# Replacing interface residues in a nanobody against flavin reductase

The starting design is a nanobody (VHH) modelled against helices and neighbouring loops of flavin reductase from Micromonospora. All structures and binding outcomes here are computed predictions, not measurements.

Target sequence: MPRPHPGSTHVYSRPAWRCRTCGAPWPCQPAKLRLLGEYKKDRLALSMYLGTLLDVAVSEVPADSGENLLERFVSWARPPRRPRY

Starting binder: QVQLVESGGGLVQPGGSLRLSCAASGFTISTHPMTWVRQAPGKGPEWIAVIYPFGSTERTDSTKGRFTISRDNAKNTLYLQMTSLKPEDTALYYCAKYTLTEDDELKEYRGPGTQVTVSS

This is the structural model for those sequences.
Amino acid sequence: MPRPHPGSTHVYSRPAWRCRTCGAPWPCQPAKLRLLGEYKKDRLALSMYLGTLLDVAVSEVPADSGENLLERFVSWARPPRRPRY
Amino acid sequence: QVQLVESGGGLVQPGGSLRLSCAASGFTISTHPMTWVRQAPGKGPEWIAVIYPFGSTERTDSTKGRFTISRDNAKNTLYLQMTSLKPEDTALYYCAKYTLTEDDELKEYRGPGTQVTVSS
Repeated sequence: MPRPHPGSTHVYSRPAWRCRTCGAPWPCQPAKLRLLGEYKKDRLALSMYLGTLLDVAVSEVPADSGENLLERFVSWARPPRRPRY
Repeated sequence: QVQLVESGGGLVQPGGSLRLSCAASGFTISTHPMTWVRQAPGKGPEWIAVIYPFGSTERTDSTKGRFTISRDNAKNTLYLQMTSLKPEDTALYYCAKYTLTEDDELKEYRGPGTQVTVSS
């Protein structure tokens, strides 16, 4: 499974899962844009990578946060269900 | 220990169907993303589909919607339903899960795979 370029900015920290560059909850908007660009030819590879991060984050983010980690980590990268005209 | 064991492969004619199974032990498949991967002789691995803990799925465009991932949580078993099989689908098929180590290294857990051979 391909992973993103290791020297990139806006990477996550563990166990906090905050952006190491801007401090926002990861993925921040710049991280999302970078990942979409790096994986533009292989959307399944991006989904698998984000799913792997989700699986790790579930064990590290407090269980009582109430946050939808699937939407935070994965759903933003899904293509639209409806085709555009 | 994490263990994955695939079954259901075999020899099939073009246009045929197969359902692959992946029996998991040592962890609960419904709480982890699970994937099917295939590898044809002399080629790199190709990721086919993923199913997430909430039941949503994604799949590769290369199979043109002919393959569907699913699971039975009560049996702790993952499935790949394959239809309209073609000779280019000939490969070793295995299920996998992935994690990151404490050193942030990607680690794969997979089974030994089940061979699918599509031949006229």

Numbering is sequential along each chain, not by an antibody scheme. The binder's CDR1 loop sits by target Gly51 and Asp55, while CDR2 reaches target Ser47, Leu70, Val74 and Arg78. CDR3 spans the target's N-terminal region and its helix around Thr52. Each design modifies the baseline, the best design so far.

## Tyr98Leu

Q: Binder Tyr98, in CDR3, rests against target Met1 and Thr52. What happens to predicted affinity with Tyr98Leu?

A: It falls, so the baseline stays. No reliable pose emerges, but leucine may lack the reach and flat surface of the ring.

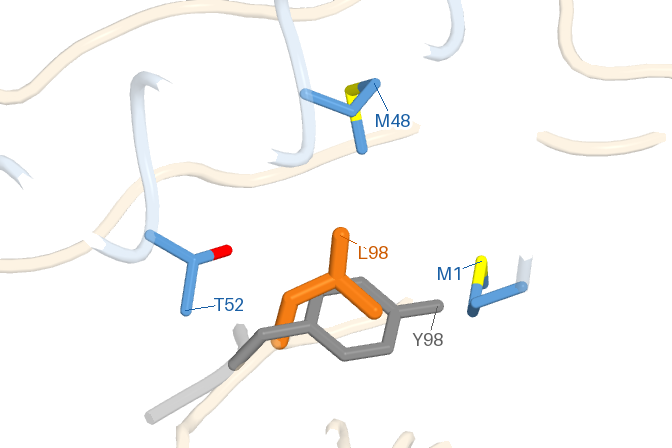
Tyr98Leu is shown with the old side chain gray, the new one orange, and target Met1, Met48 and Thr52 blue. Each close-up shows one of several predicted models, with close polar atoms joined by dashes; the text follows the consensus of the predictions, so the two can differ.

## Leu100Pro

Q: Binder Leu100, in CDR3, touches target Leu53 and Val56. True or false: Leu100Pro costs predicted binding.

A: True, much is lost, and Leu100 stays. The binder cannot be placed confidently. Proline probably sacrifices hydrophobic contact while constraining the loop's backbone.

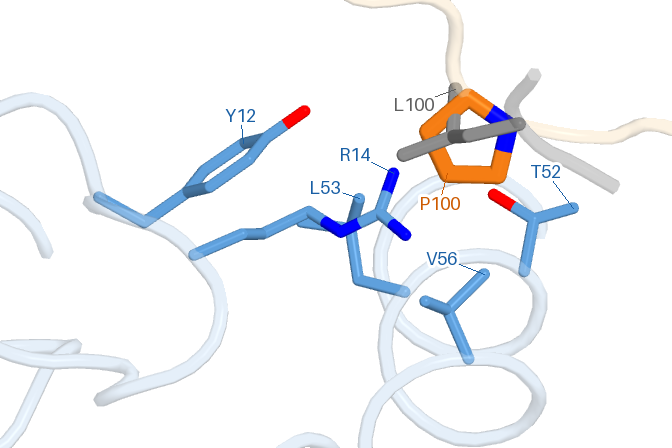
Leu100Pro appears beside target Thr52, Leu53 and Val56.

## Leu106Gly

Q: Binder Leu106, in CDR3, contacts target Met1. Is predicted binding better after Leu106Gly, or not?

A: Not. It is far worse, and the baseline stands. The pose is uncertain; removing the side chain may leave a gap and loosen the loop.

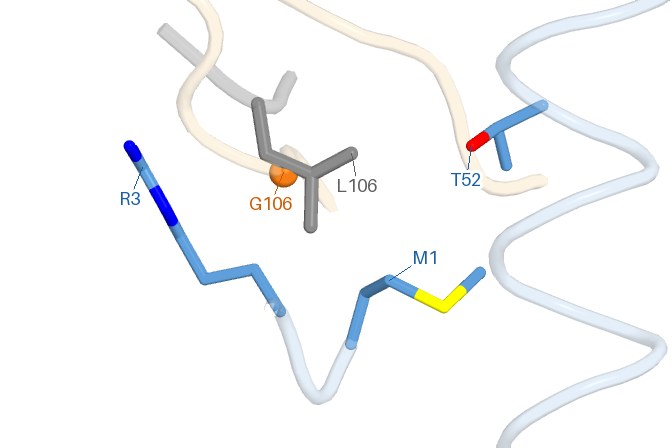
Leu106Gly is drawn with target Met1, Arg3 and Thr52.

## Asp104Glu

Q: Binder Asp104, in CDR3, forms salt bridges with target Arg3 and Arg14 and a hydrogen bond to target Tyr12. How does predicted affinity respond to Asp104Glu?

A: It falls, so aspartate remains. There is no dependable pose, but glutamate keeps the charge, suggesting that its extra length fits poorly.

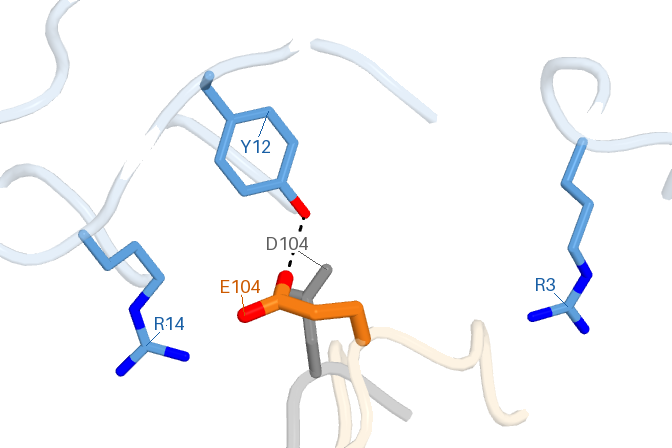
Asp104Glu appears among target Arg3, Tyr12 and Arg14.

## Pro33Met

Q: Binder Pro33, in CDR1, lies against target Gly51 and Asp55. True or false: Pro33Met weakens predicted binding.

A: False; it gains binding and becomes the baseline. Met33 contacts target Met48 and Gly51, and its backbone hydrogen-bonds to target Asp55, which loses its bond to binder His32. Binder Val50 also meets target Leu44. Methionine probably helps through its longer hydrophobic side chain and the backbone NH that proline lacks.

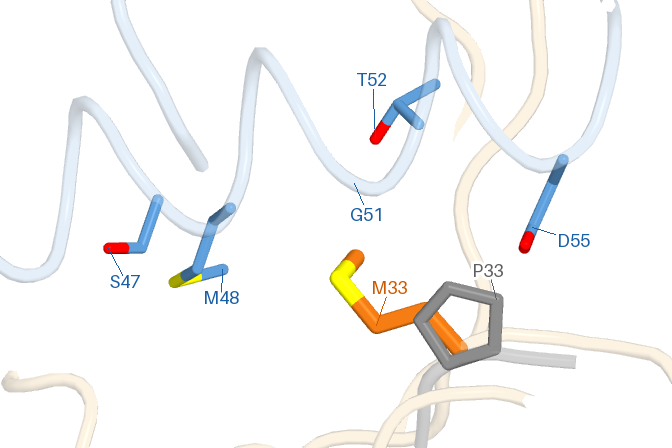
Pro33Met is shown near target Met48, Gly51 and Asp55.

## Leu106Ile

Q: In this baseline, binder Leu106 only grazes target Thr52. Does Leu106Ile improve modelled binding, or not?

A: It is about unchanged, so leucine stays. Ile106 contacts target Met1, Arg3 and Tyr49, and binder Leu100 reaches target Thr52. Added contacts need not bring a gain; these similar hydrophobic residues seem interchangeable here.

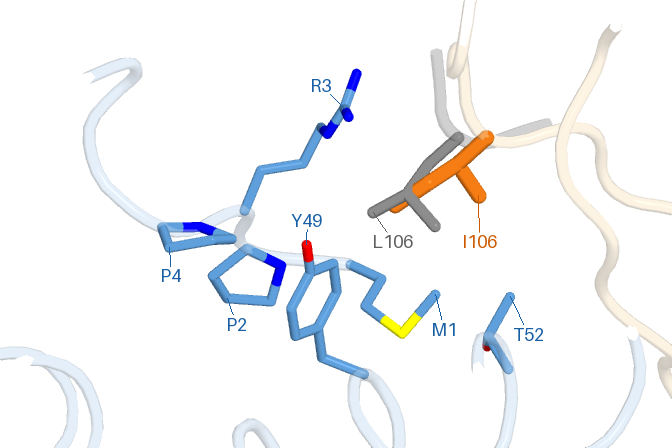
Leu106Ile appears with target Met1, Arg3 and Tyr49.

## Tyr98Phe

Q: Binder Tyr98 now touches target Met1, Met48 and Thr52. What does Tyr98Phe do to predicted affinity?

A: It holds roughly steady, and the baseline keeps tyrosine. Phe98 has the same partners, suggesting that the ring matters and the hydroxyl contributes little.

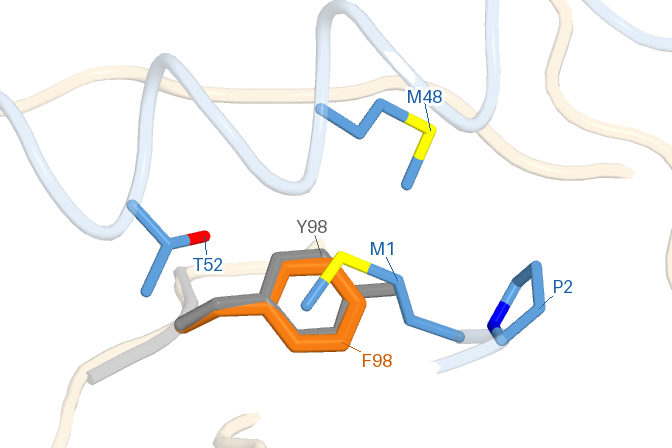
Tyr98Phe is drawn against target Met1, Met48 and Thr52.

## His32Tyr + Leu100Glu

Q: Binder His32, in CDR1, touches target Asp55, and binder Leu100 touches target Leu53 and Val56. True or false: His32Tyr + Leu100Glu reduces predicted binding.

A: True, and greatly; neither is kept. No trustworthy pose results, and this design alone cannot show which replacement is responsible.

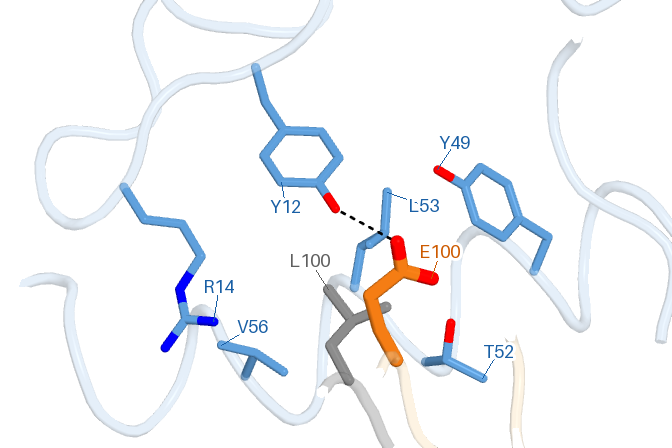
Leu100Glu is shown near target Thr52, Leu53 and Val56.

## Leu100Glu

Q: Is predicted binding better when Leu100Glu alone replaces the leucine facing target Leu53 and Val56?

A: No, it is far worse, and leucine stays. Glu100 instead forms a salt bridge with target Arg3 and a hydrogen bond to target Tyr12. Contacts shift elsewhere, and binder Thr101 loses its backbone bond to target Arg14. The new polar contacts apparently cannot repay the lost hydrophobic packing. This replacement could account for the preceding loss without His32Tyr.

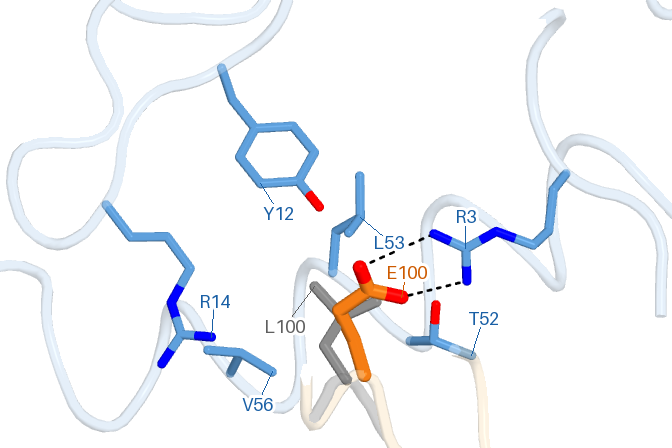
Leu100Glu appears with target Arg3, Tyr12, Leu53 and Val56.

## Asp104Phe

Q: Binder Asp104 currently leans on target Tyr12 and pairs with target Arg14. What happens to computed affinity with Asp104Phe?

A: It falls sharply, so the baseline stands. The placement is unreliable, but phenylalanine cannot form a salt bridge and may crowd this polar site.

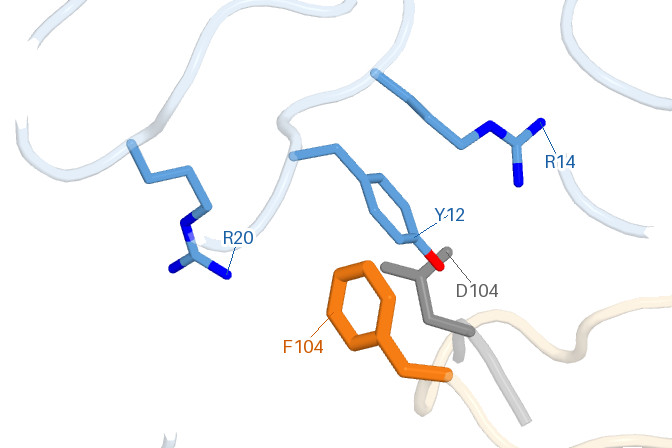
Asp104Phe is drawn beside target Tyr12, Arg14 and Arg20.

## Leu106Gly with Met33 present

Q: Binder Leu106 merely brushes target Thr52 in this baseline. True or false: Leu106Gly costs predicted binding here.

A: True, binding is lost, and leucine remains. Gly106 hardly reaches target Met1 and Arg3, although binder Pro53 and Leu100 gain contacts with target Leu54 and Thr52, respectively. Since leucine had little direct contact to lose, it may serve to support the loop's shape.

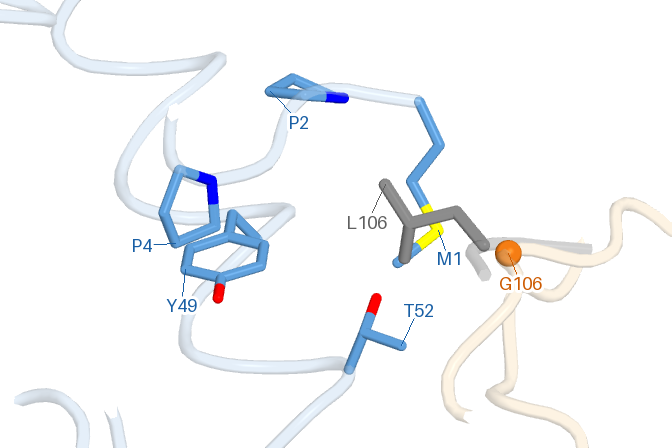
Leu106Gly appears near target Met1, Tyr49 and Thr52.

## Tyr52Phe + Ser56Gly

Q: In CDR2, binder Tyr52 contacts target Leu70 and Val74, while binder Ser56 skims target Leu70 and Arg78. Is predicted binding better after Tyr52Phe + Ser56Gly, or not?

A: Better, yes, and both enter the baseline. Phe52 lies against target Ser47, Gly51 and Val74, while Gly56 scarcely meets target Arg78. Binder Pro53 gains contact with target Leu54, though binder Glu58 loses its hydrogen bond to target Ser47. A less polar ring or a more flexible turn could be responsible; this design cannot separate them.

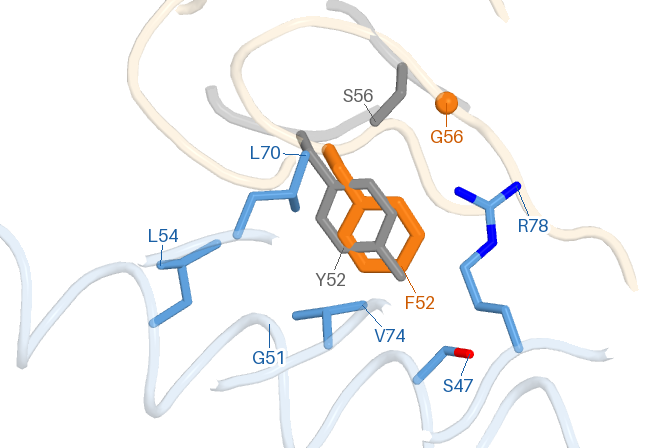
Tyr52Phe + Ser56Gly is shown with target Ser47, Gly51, Val74 and Arg78.

## Tyr98Leu with Met33, Phe52 and Gly56 present

Q: Binder Tyr98 still rests on target Met1, Met48 and Thr52. How does Tyr98Leu affect predicted affinity now?

A: It falls, so tyrosine stays. Of those partners, Leu98 retains only Met1, and binder Asp104 loses a salt bridge with target Arg3. An aromatic ring seems better able to span the target's N-terminus and helix.

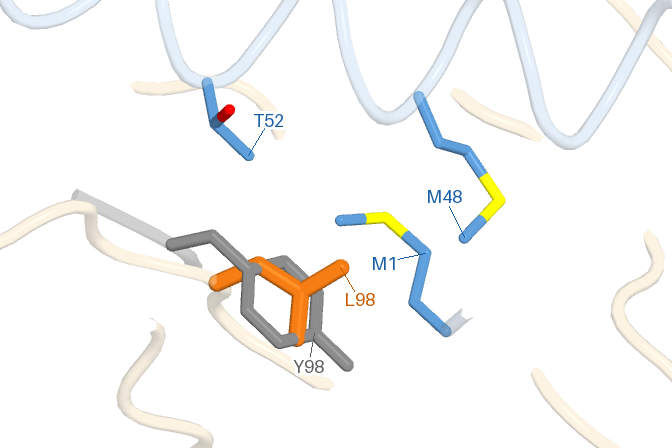
Tyr98Leu appears beside target Met1, Met48 and Thr52.

## Gly56Ser

Q: Binder Gly56 makes only glancing contact with target Arg78. True or false: Gly56Ser sacrifices predicted binding.

A: False; binding is about the same, and the baseline keeps glycine. Ser56 hydrogen-bonds to target Arg78, and binder Glu58 regains its bond to target Ser47, without evident benefit. This reversal points to Tyr52Phe as the source of the paired gain.

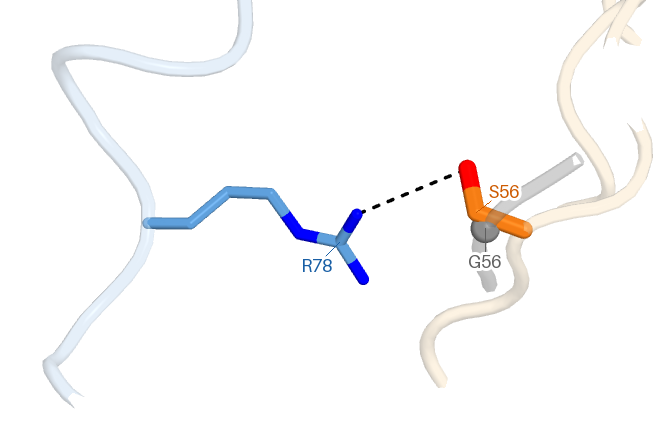
Gly56Ser is drawn next to target Arg78.

## Phe54Asn

Q: Binder Phe54, in CDR2, sits against target Leu70. Is modelled binding better after Phe54Asn, or not?

A: Better, yes, making this the baseline. Asn54 still touches target Leu70, while binder Pro53 loses contact with target Leu54. These contacts do not explain the gain. A smaller polar residue may suit the loop better.

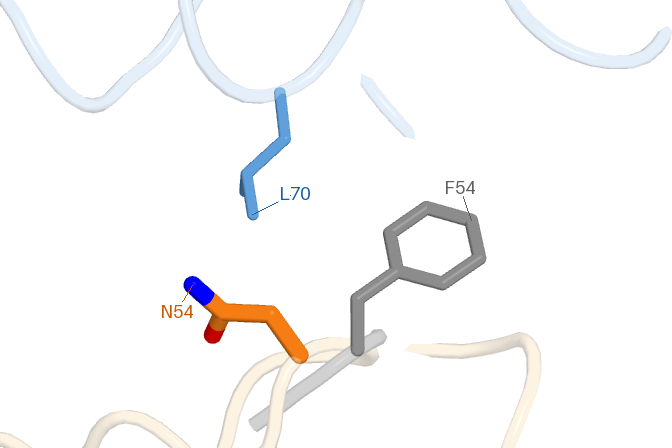
Phe54Asn appears beside target Leu70.

## Phe52His

Q: Binder Phe52 contacts target Ser47 and Val74. What happens to predicted affinity with Phe52His?

A: It falls, and phenylalanine stays. His52 hydrogen-bonds to target Ser47 and still touches Val74. Target Asp55 gains hydrogen bonds from binder His32 and Thr99 but loses the bond to binder Met33's backbone. Together with the tyrosine comparison, this suggests that the site prefers a nonpolar ring.

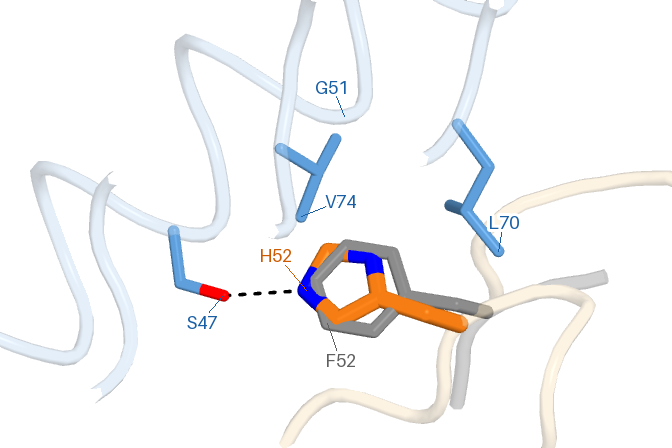
Phe52His is shown among target Ser47, Gly51, Leu70 and Val74.

## The final design and what the target favors

The best design carries Pro33Met + Tyr52Phe + Phe54Asn + Ser56Gly. It has a confidently modelled interface and is predicted to bind far better than the start.

Final binder: QVQLVESGGGLVQPGGSLRLSCAASGFTISTHMMTWVRQAPGKGPEWIAVIFPNGGTERTDSTKGRFTISRDNAKNTLYLQMTSLKPEDTALYYCAKYTLTEDDELKEYRGPGTQVTVSS

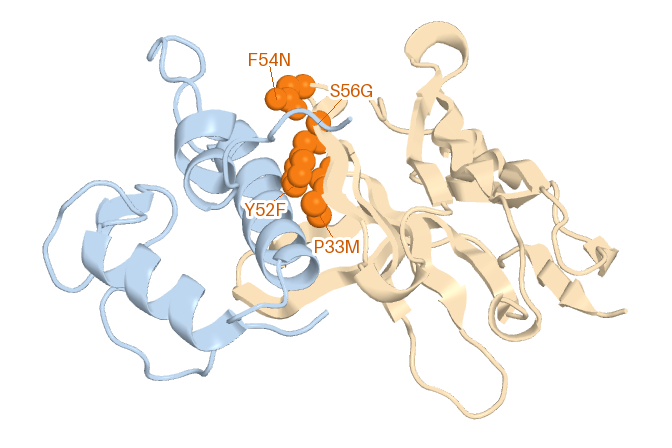
The whole complex shows the target in pale blue and the binder in pale orange, with side chains that differ from the start as orange spheres.

Along the target's helices, the predictions favor hydrophobic binder side chains: methionine at 33 against target Met48 and Gly51, phenylalanine at 52 against target Val74, an aromatic ring at 98 against target Met48 and Thr52, and leucine at 100 against target Val56. Beside target Arg3, Tyr12 and Arg14, they favor the binder's short, acidic Asp104. Binder position 106 accepts leucine or isoleucine, 56 accepts glycine or serine, and 54 prefers asparagine to phenylalanine. Binder Trp47 and Glu58 add packing and salt bridges, respectively, but are untested.

In the binder, the predictions argue against a polar ring at 52, leucine at 98, proline or glutamate at 100, glutamate or phenylalanine at 104, and glycine at 106. They do not reward a new hydrogen bond or salt bridge that comes at the expense of a well-placed hydrophobic side chain.